Substitutions in a nanobody against an archaeal diphosphokinase

The target is 2-amino-4-hydroxy-6-hydroxymethyldihydropteridine diphosphokinase from Archaea.

Target sequence: MSVVYLGLGSNIGDKEGFITQALCLLSEKCEVKKQSHFYRTEPVGTLQQDWFLNCAIEAETSLDPKDLLTFIQSVERTLGRVKTEKNGPRIIDIDILLYGNEIVQTKNLIIPHPLLQDRLFVLQPMMDLNPALIHPVLKKSIQVLYKKVPKDKKVLLYK

Starting nanobody, numbered sequentially along the chain: QWQLVESGGGLVQAGGSLRLSCTASGFTVSDYATGWYRQTAGNEREWVAFIIPIGQTVYADSVKGRFTISRDNAKNTVYLQMNSLKPEDTAVYYCAADVLRDGEWIDYWGQGTPVTVSS

Predicted structure:
């Protein structure tokens, strides 16, 4: 069993419902140990799109990184991933943030997630889960990364 | 070969109705979120409605209550029923799906079907 951190987001429809359904499906292969609060988060970039609902989880799994990615993609397919345009609905996005202390760099999978340290909407939920967790490449805690990240995009507690 | 083909566009008076069809070849529409975008001249495409594999539907705020998306799995076809049409609904309507192939998400688009709503 390996400890993993996953980020979840949705910006259309019943956002909390879609995230809850994703967590239910994820539980088939991952044992959820902690879940962050939900946050309403301002979209990054210059796109005109609705705000997201985001959270993160700490879970355990026996799947290796490739099999975990395949499983996550099956959850996204089941709930209906839509990403055909920049302005398309984001019914559900599920990201692998960390997989224990492993470093994976393949065409289809990069772990730790390459933008983890740059995104307040990721770091805020990670503070709920494990502020002392050490990023295996940057060698800094989540708390240190959280203090450094730009705060110009809003991340607001939802639940 | 994987493709999406739209039909059903045309000219209609404000307050009228149209039904658009999108038929898929090469993949099963019920396996993926499939739906509609629209584009007015000089603007980016905007999403309109999608139906997801488990049967739930999502709509853009501008069309809620007027448009209904549905799926006929036997015909491998997705429909957009557009009621109470307004001149601002005038656009080219595109069918779209984001399909998972060999671990990658790939976008498929139809050719577009024009809809004109006259006042």
């Amino acid at each position: 069993m390996s400890v993993v951190y996953l980020g979840l987001g949705s910006n259309i429809g019943d956002k909390e419902g879609f995230i809850t359904q994703a967590l239910c499906l994820l539980s088939e292969k991952c044992e959820v140990k902690k879940q962050s609060h939900f946050y309403r988060t301002e979209p990054v970039g210059t796109l005109q799109q609705d705000w997201f609902l985001n959270c993160a989880i700490e879970a355990e799994t026996s799947l290796d990184p490739k099999d975990l990615l395949t499983f996550i993609q099956s959850v996204e397919r089941t709930l209906g991933r839509v990403k055909t345009e920049k302005n398309g609905p984001r019914i559900i996005d599920i990201d692998i943030l960390l997989y224990g202390n492993e470093i994976v760099q393949t065409k289809n999978l990069i772990i730790p997630h390459p933008l983890l340290q740059d995104r307040l909407f990721v770091l805020q939920p990670m503070m709920d889960l494990n502020p002392a967790l050490i990023h295996p490449v940057l060698k800094k805690s989540i708390q240190v990364l959280y203090k450094k990240v730009p705060k110009d995009k809003k991340v607001l507690l939802y639940k | 070969q994987w493709q999406l083909v739209e039909s059903g566009g045309g000219l209609v008076q404000a307050g009228g109705s149209l039904r658009l069809s999108c038929t898929a070849s090469g993949f099963t529409v019920s396996d993926y979120a499939t739906g509609w975008y629209r584009q007015t001249a000089g603007n980016e495409r905007e999403w309109v409605a999608f139906i997801i594999p488990i049967g739930q539907t999502v709509y853009a705020d501008s069309v809620k209550g007027r448009f209904t998306i549905s799926r006929d799995n036997a015909k491998n076809t997705v429909y957009l029923q557009m009621n109470s049409l307004k001149p601002e609904d005038t656009a080219v309507y595109y069918c779209a799906a984001d399909v998972l192939r060999d671990g990658e998400w790939i976008d498929y688009w139809g050719q577009g079907t024009p809809v004109t709503v006259s006042s």

Every structure and binding outcome described here is a computational prediction, not a measurement.

Is Ile52Trp, in the binder's CDR2, deleterious to binding of the target?

Result: Yes, it is predicted to be severely deleterious. Ile52 rests against target Phe18, Leu79 and Gly80, whereas the mutant cannot be placed reliably on the target. The site probably lacks room for an indole ring. The starting design remains the current lead.

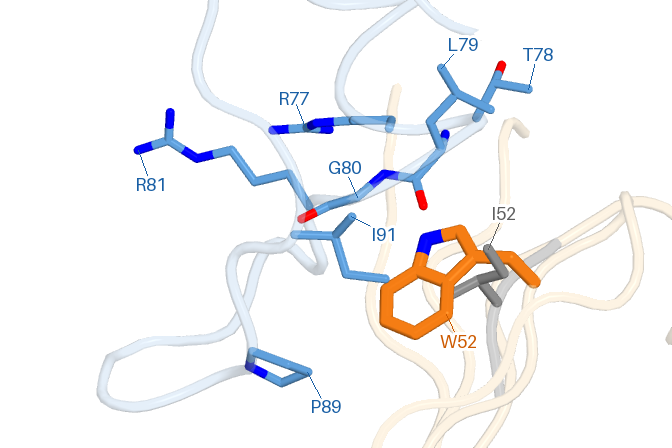
Ile52Trp near target Leu79, Gly80 and Ile91, with the old side chain gray, the new one orange and target residues blue. In every panel, a dashed line is a polar contact in that particular model; some don't hold up in repeat predictions, and the text doesn't count them.

Is this binder improved by Glu104His and Trp105Gln together, in CDR3?

Result: It appears not; predicted binding worsens greatly. Glu104 has no consistent partner in the current lead, but Trp105 lies against target Glu76, Arg77 and Arg81. The mutant has no convincing binding mode. Losing the broad ring is a plausible cause, though the pair does not separate the two effects.

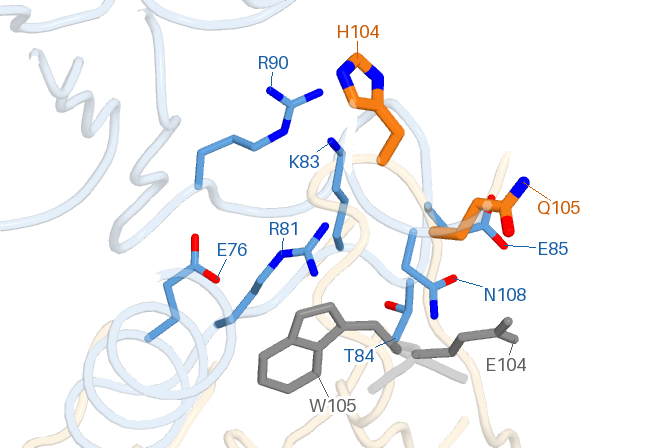
Glu104His and Trp105Gln, overlaid on the earlier pose near target Glu76, Arg81 and Asn108.

Identify the impact of Thr28Ser, in CDR1, on the binding strength of this binder.

Result: Predicted binding strength increases. Neither threonine nor serine makes lasting contact with the target, and binder Tyr37 loses its packing against target Thr84, so the contacts do not explain the gain. This mutant becomes the current lead.

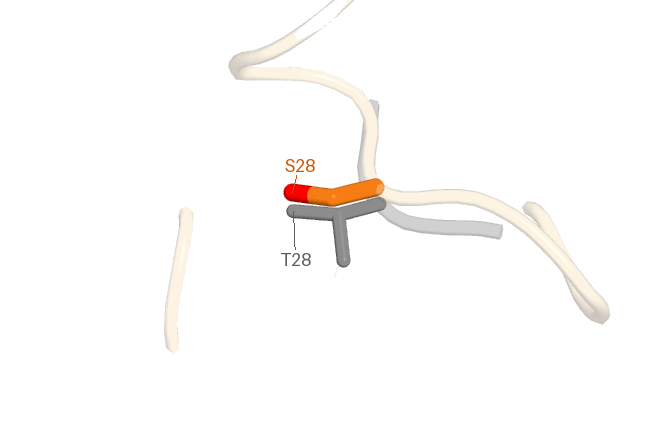
Thr28Ser, with no target residue near enough to draw.

In what direction, if any, would Phe50Met, in CDR2, move binding to the target?

Result: Sharply downward, in the prediction. Phe50 leans on Val82 in a target loop, and with methionine the binder's placement becomes uncertain. Both residues are hydrophobic, but a flexible, unbranched chain may support this patch less firmly.

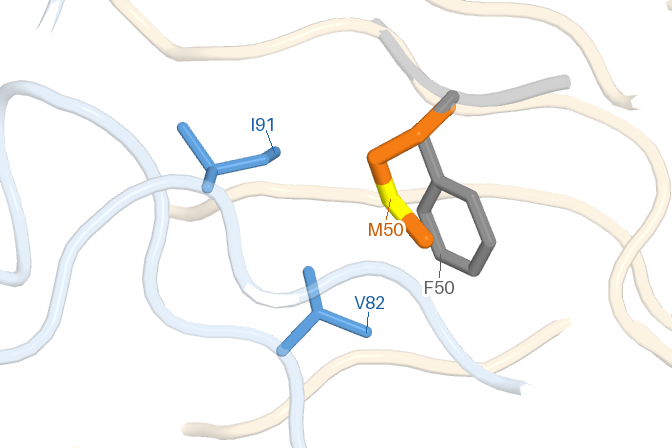
Phe50Met beside target Val82 and Ile91.

Would Ile54Met, in CDR2, tighten or loosen the grip on the target?

Result: Neither, likely; predicted binding is about the same. Ile54 only grazes target Gln21, Thr78 and Leu79, while methionine settles against Thr78. That contact seems to add little, and the current lead keeps isoleucine.

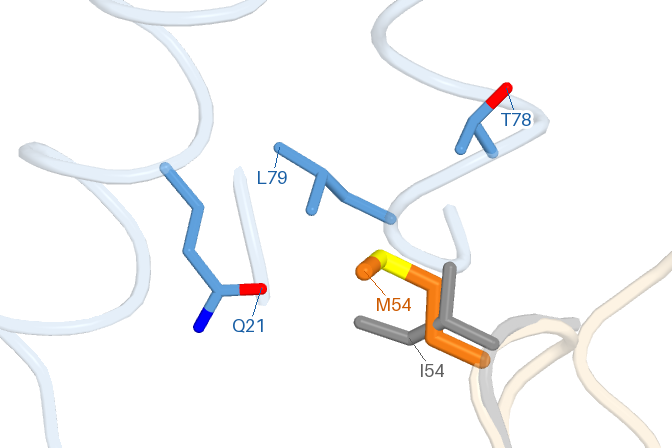
Ile54Met beside target Gln21, Thr78 and Leu79.

Is Trp105Ser, in CDR3, deleterious to binding of the target?

Result: Yes, it is computed to be highly deleterious. Tryptophan spans target Glu76, Arg77 and Arg81, and the serine mutant finds no dependable fit. This substitution isolates position 105, suggesting that those long, charged target side chains need a broad surface to lie against.

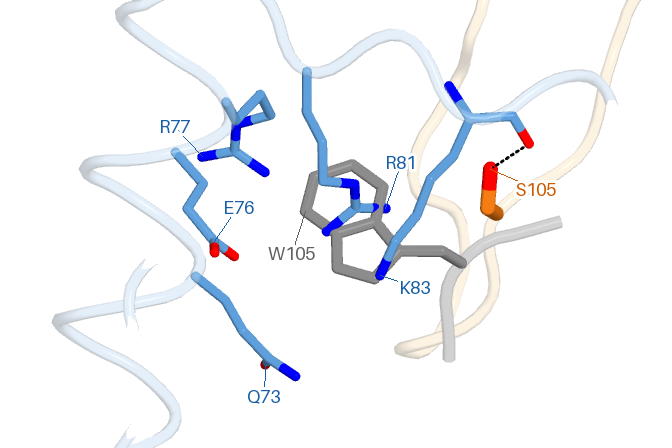
Trp105Ser with target Glu76, Arg77 and Arg81.

Is this binder improved by Asp107Pro, in CDR3?

Result: It appears so; modelled binding strengthens. Aspartate merely brushes target Lys83, whereas proline sits against target Thr84. Binder Tyr37 and Asp98 also gain packing there, and Asp98 adds a hydrogen bond to the Thr84 backbone. Proline's rigid ring may hold CDR3 in a shape that suits this target loop. The mutant becomes the current lead.

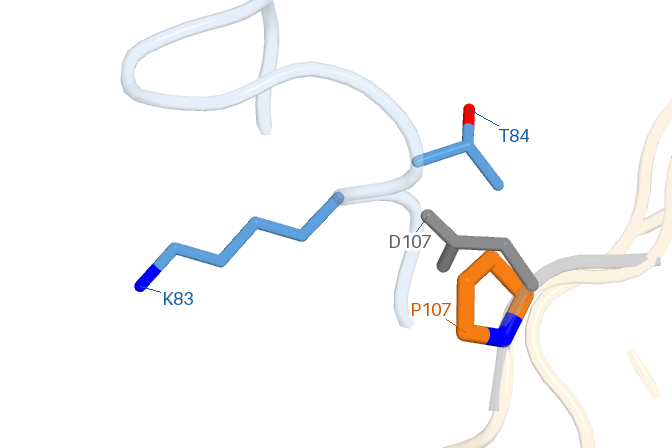
Asp107Pro beside target Lys83 and Thr84.

Identify the impact of Pro107Arg, at the same position, on the binding strength of this binder.

Result: Computed binding strength decreases. Arginine forms a hydrogen bond to the backbone of target Lys83, and binder Asp98 picks up target Val82. However, binder positions 98, 107 and 109 stop packing against target Thr84, and Asp98 loses its bond to that residue's backbone. The fit around Thr84 seems worth more than the new contacts, and proline stays.

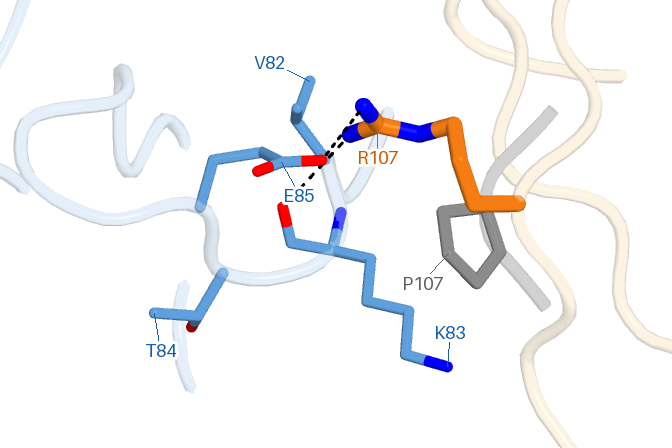
Pro107Arg with target Val82, Lys83, Thr84 and Glu85.

In what direction, if any, would Tyr32Pro in CDR1 with Glu104Asp in CDR3 move binding to the target?

Result: Downward, as modelled. Proline gives up the contact of Tyr32 with target Arg77. Glu104 forms a salt bridge with target Lys107 in the current lead, but the shorter aspartate only skims target Asn108. Binder Pro53 gains target Gly80, while binder Tyr37 and Trp105 lose packing against target Thr84 and Gln73, respectively. Either substitution could be responsible.

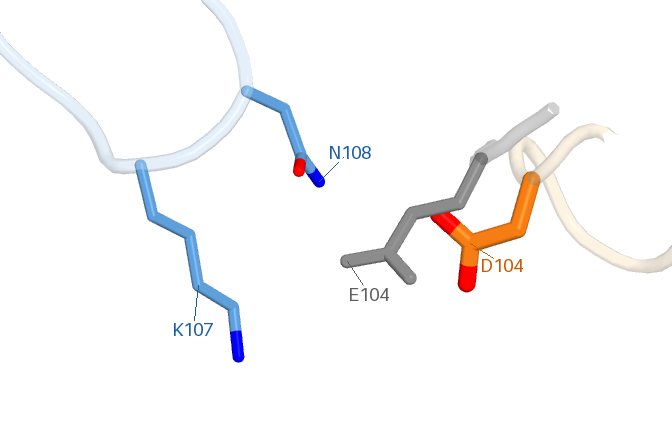
Glu104Asp near target Lys107 and Asn108.

Would Gln56His, in CDR2, tighten or loosen the grip on the target?

Result: It is expected to loosen it. Glutamine lies against Phe18 on a target helix, which histidine hardly reaches. A stiff ring may adapt to this surface less well than a flexible chain ending in an amide.

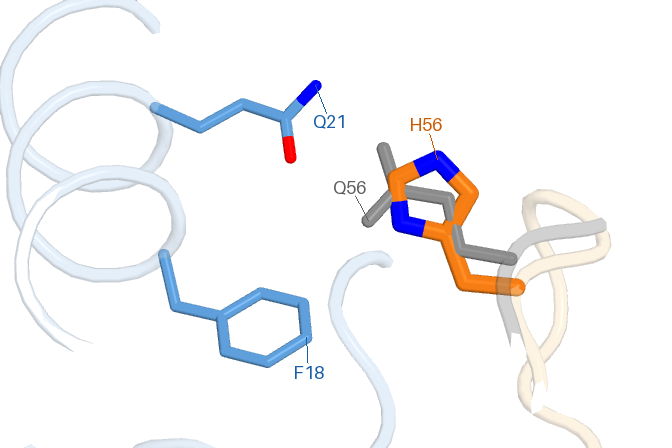
Gln56His beside target Phe18 and Gln21.

Is the CDR2 pair Phe50Ile and Ile52Asn deleterious to binding of the target?

Result: No; it is predicted to be advantageous. Ile50 keeps target Val82 and adds Pro89, both good partners for a branched hydrocarbon. Asn52 gives up target Phe18 and Gly80 but stays against Leu79 and hydrogen bonds to its backbone. Binder Gln56 gains a hydrogen bond to target Gln21, while binder Tyr37 loses packing against target Thr84. Neither substitution can be credited alone, and both enter the current lead.

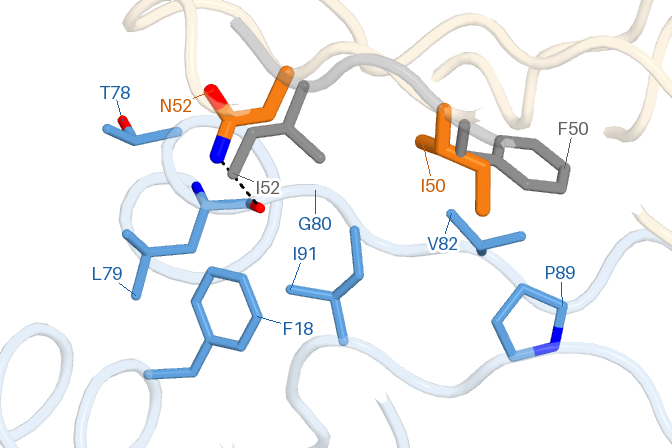
Phe50Ile and Ile52Asn with target Phe18, Leu79, Val82 and Pro89.

Is this binder improved by Gly103Arg, in CDR3?

Result: It appears not; predicted binding becomes far worse. The glycine backbone hydrogen bonds to target Gln73, while arginine finds no stable partner. Binder Tyr37 and Gln56 lose their hydrogen bonds to target Thr84 and Gln21, and binder Ile50 leaves target Val82. Glycine may permit a loop shape on which the wider fit depends.

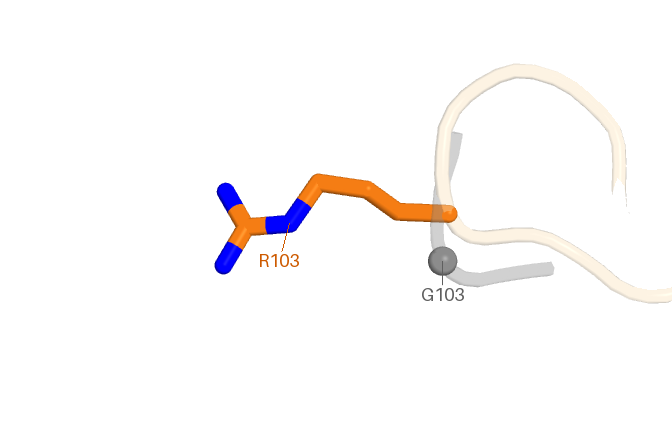
Gly103Arg, with the old binder overlaid on the new pose and no target residue near enough to draw.

Identify the impact of Ile50Val in CDR2 with Leu100Pro in CDR3 on the binding strength of this binder.

Result: Modelled binding strength decreases greatly. The smaller valine keeps target Pro89 but loses Val82, and proline drops leucine's contact with target Gln73. Binder Tyr32 leaves target Arg77, and binder Asp98 loses its bond to the target Thr84 backbone. Binder Gln56 trades its bond to target Gln21 for one to the Gly17 backbone and contact with Phe18, while binder Ile54 meets Gln21. The interface seems to shift, but the blame cannot be divided between the substitutions.

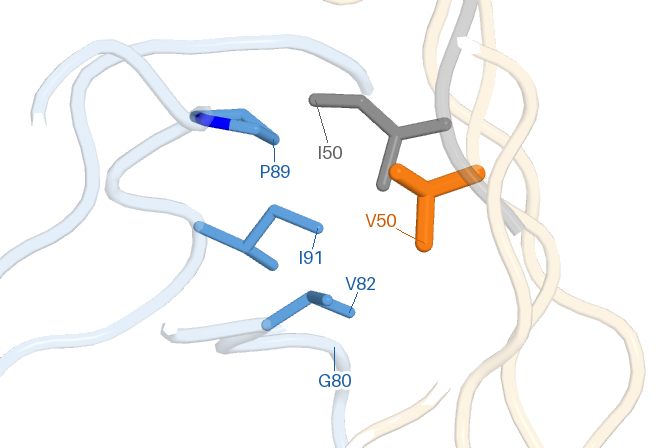
Ile50Val with target Gly80, Val82, Pro89 and Ile91.

In what direction, if any, would Asn52Lys, in CDR2, move binding to the target?

Result: Steeply downward, by prediction. Asparagine nestles against target Leu79 and bonds to its backbone, whereas the lysine mutant has no trustworthy placement. As with tryptophan here, size is a likely problem, and burying a charge may add to it.

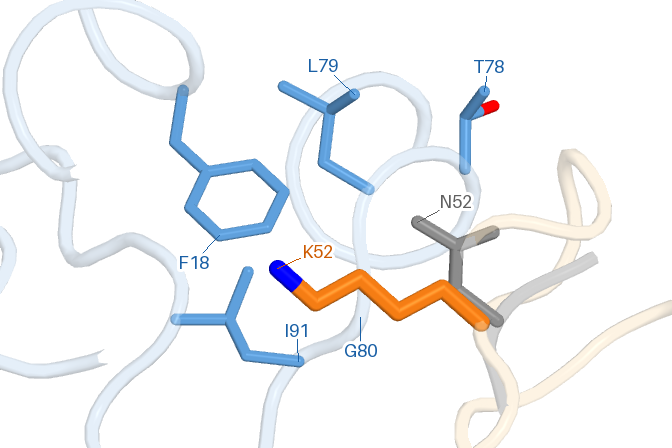
Asn52Lys, overlaid on the earlier pose near target Phe18, Leu79 and Gly80.

Would Ala33Lys in CDR1 with Glu104Gln in CDR3 tighten or loosen the grip on the target?

Result: The pair is predicted to loosen it drastically. Ala33 fits against target Gly80 and Glu104 pairs with target Lys107, but no credible complex emerges for the mutant. Lysine may crowd the close approach to Gly80, and neutral glutamine cannot form the salt bridge. Either or both could matter.

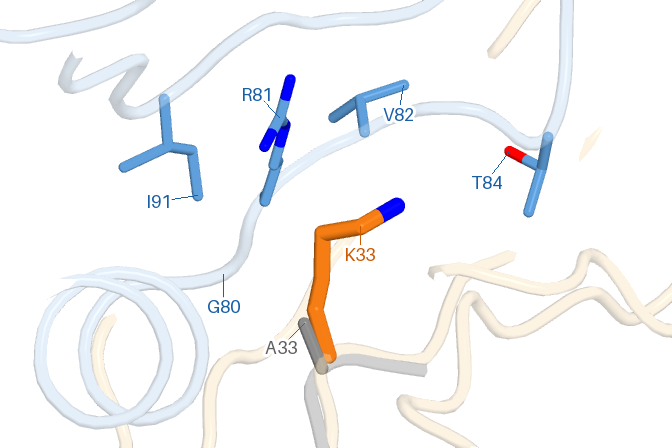
Ala33Lys with target Gly80, Arg81 and Val82.

Is Gln56Tyr, in CDR2, deleterious to binding of the target?

Result: Yes, it is expected to be strongly deleterious. Tyrosine rests against target Phe18 but forfeits glutamine's hydrogen bond to target Gln21. Together with the histidine mutant, this suggests that the position suits a flexible amide better than a ring. The current lead stands.

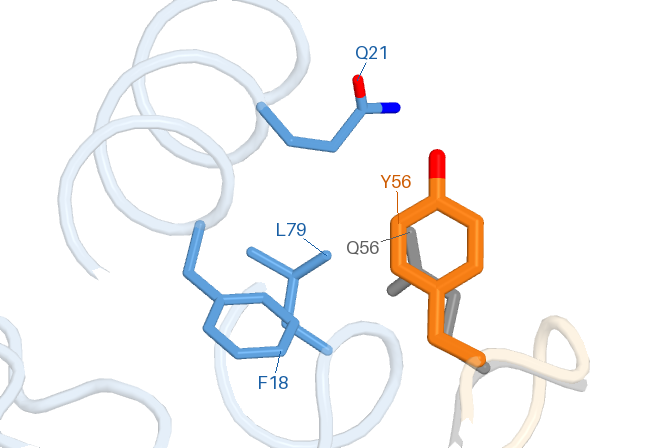
Gln56Tyr beside target Phe18, Gln21 and Leu79.

The best design overall carries Thr28Ser, Phe50Ile, Ile52Asn and Asp107Pro. It is predicted to bind far better than the starting nanobody, and its interface is modelled with confidence.

Final sequence: QWQLVESGGGLVQAGGSLRLSCTASGFSVSDYATGWYRQTAGNEREWVAIINPIGQTVYADSVKGRFTISRDNAKNTVYLQMNSLKPEDTAVYYCAADVLRDGEWIPYWGQGTPVTVSS

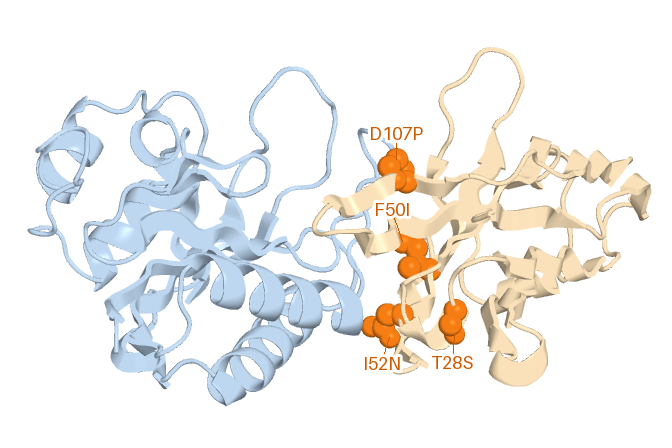
The whole final complex, with the target pale blue, the binder pale orange and the side chains that differ from the start as orange spheres.

The predictions favor a binder that fits closely along the target from Gln73 to Pro89. Around target Thr84, they favor a rigid proline at binder position 107, supported by hydrogen bonds from Tyr37 and Asp98 and packing from Trp109. Near target Gln73, Arg77 and Arg81, they favor the binder's broad Trp105 and a glycine at 103. In CDR2, they favor branched, hydrophobic Ile50 paired with compact, polar Asn52, and a flexible Gln56 that reaches target Gln21. Serine is preferred at binder position 28 for no evident structural reason.

Binder Tyr32, Ala33, Leu100 and Glu104 also seem worth keeping, although they are changed only in paired substitutions. The predictions disfavor long or bulky side chains at binder position 52, methionine at 50, rings at 56, a small residue at 105 and arginine at 103 or 107.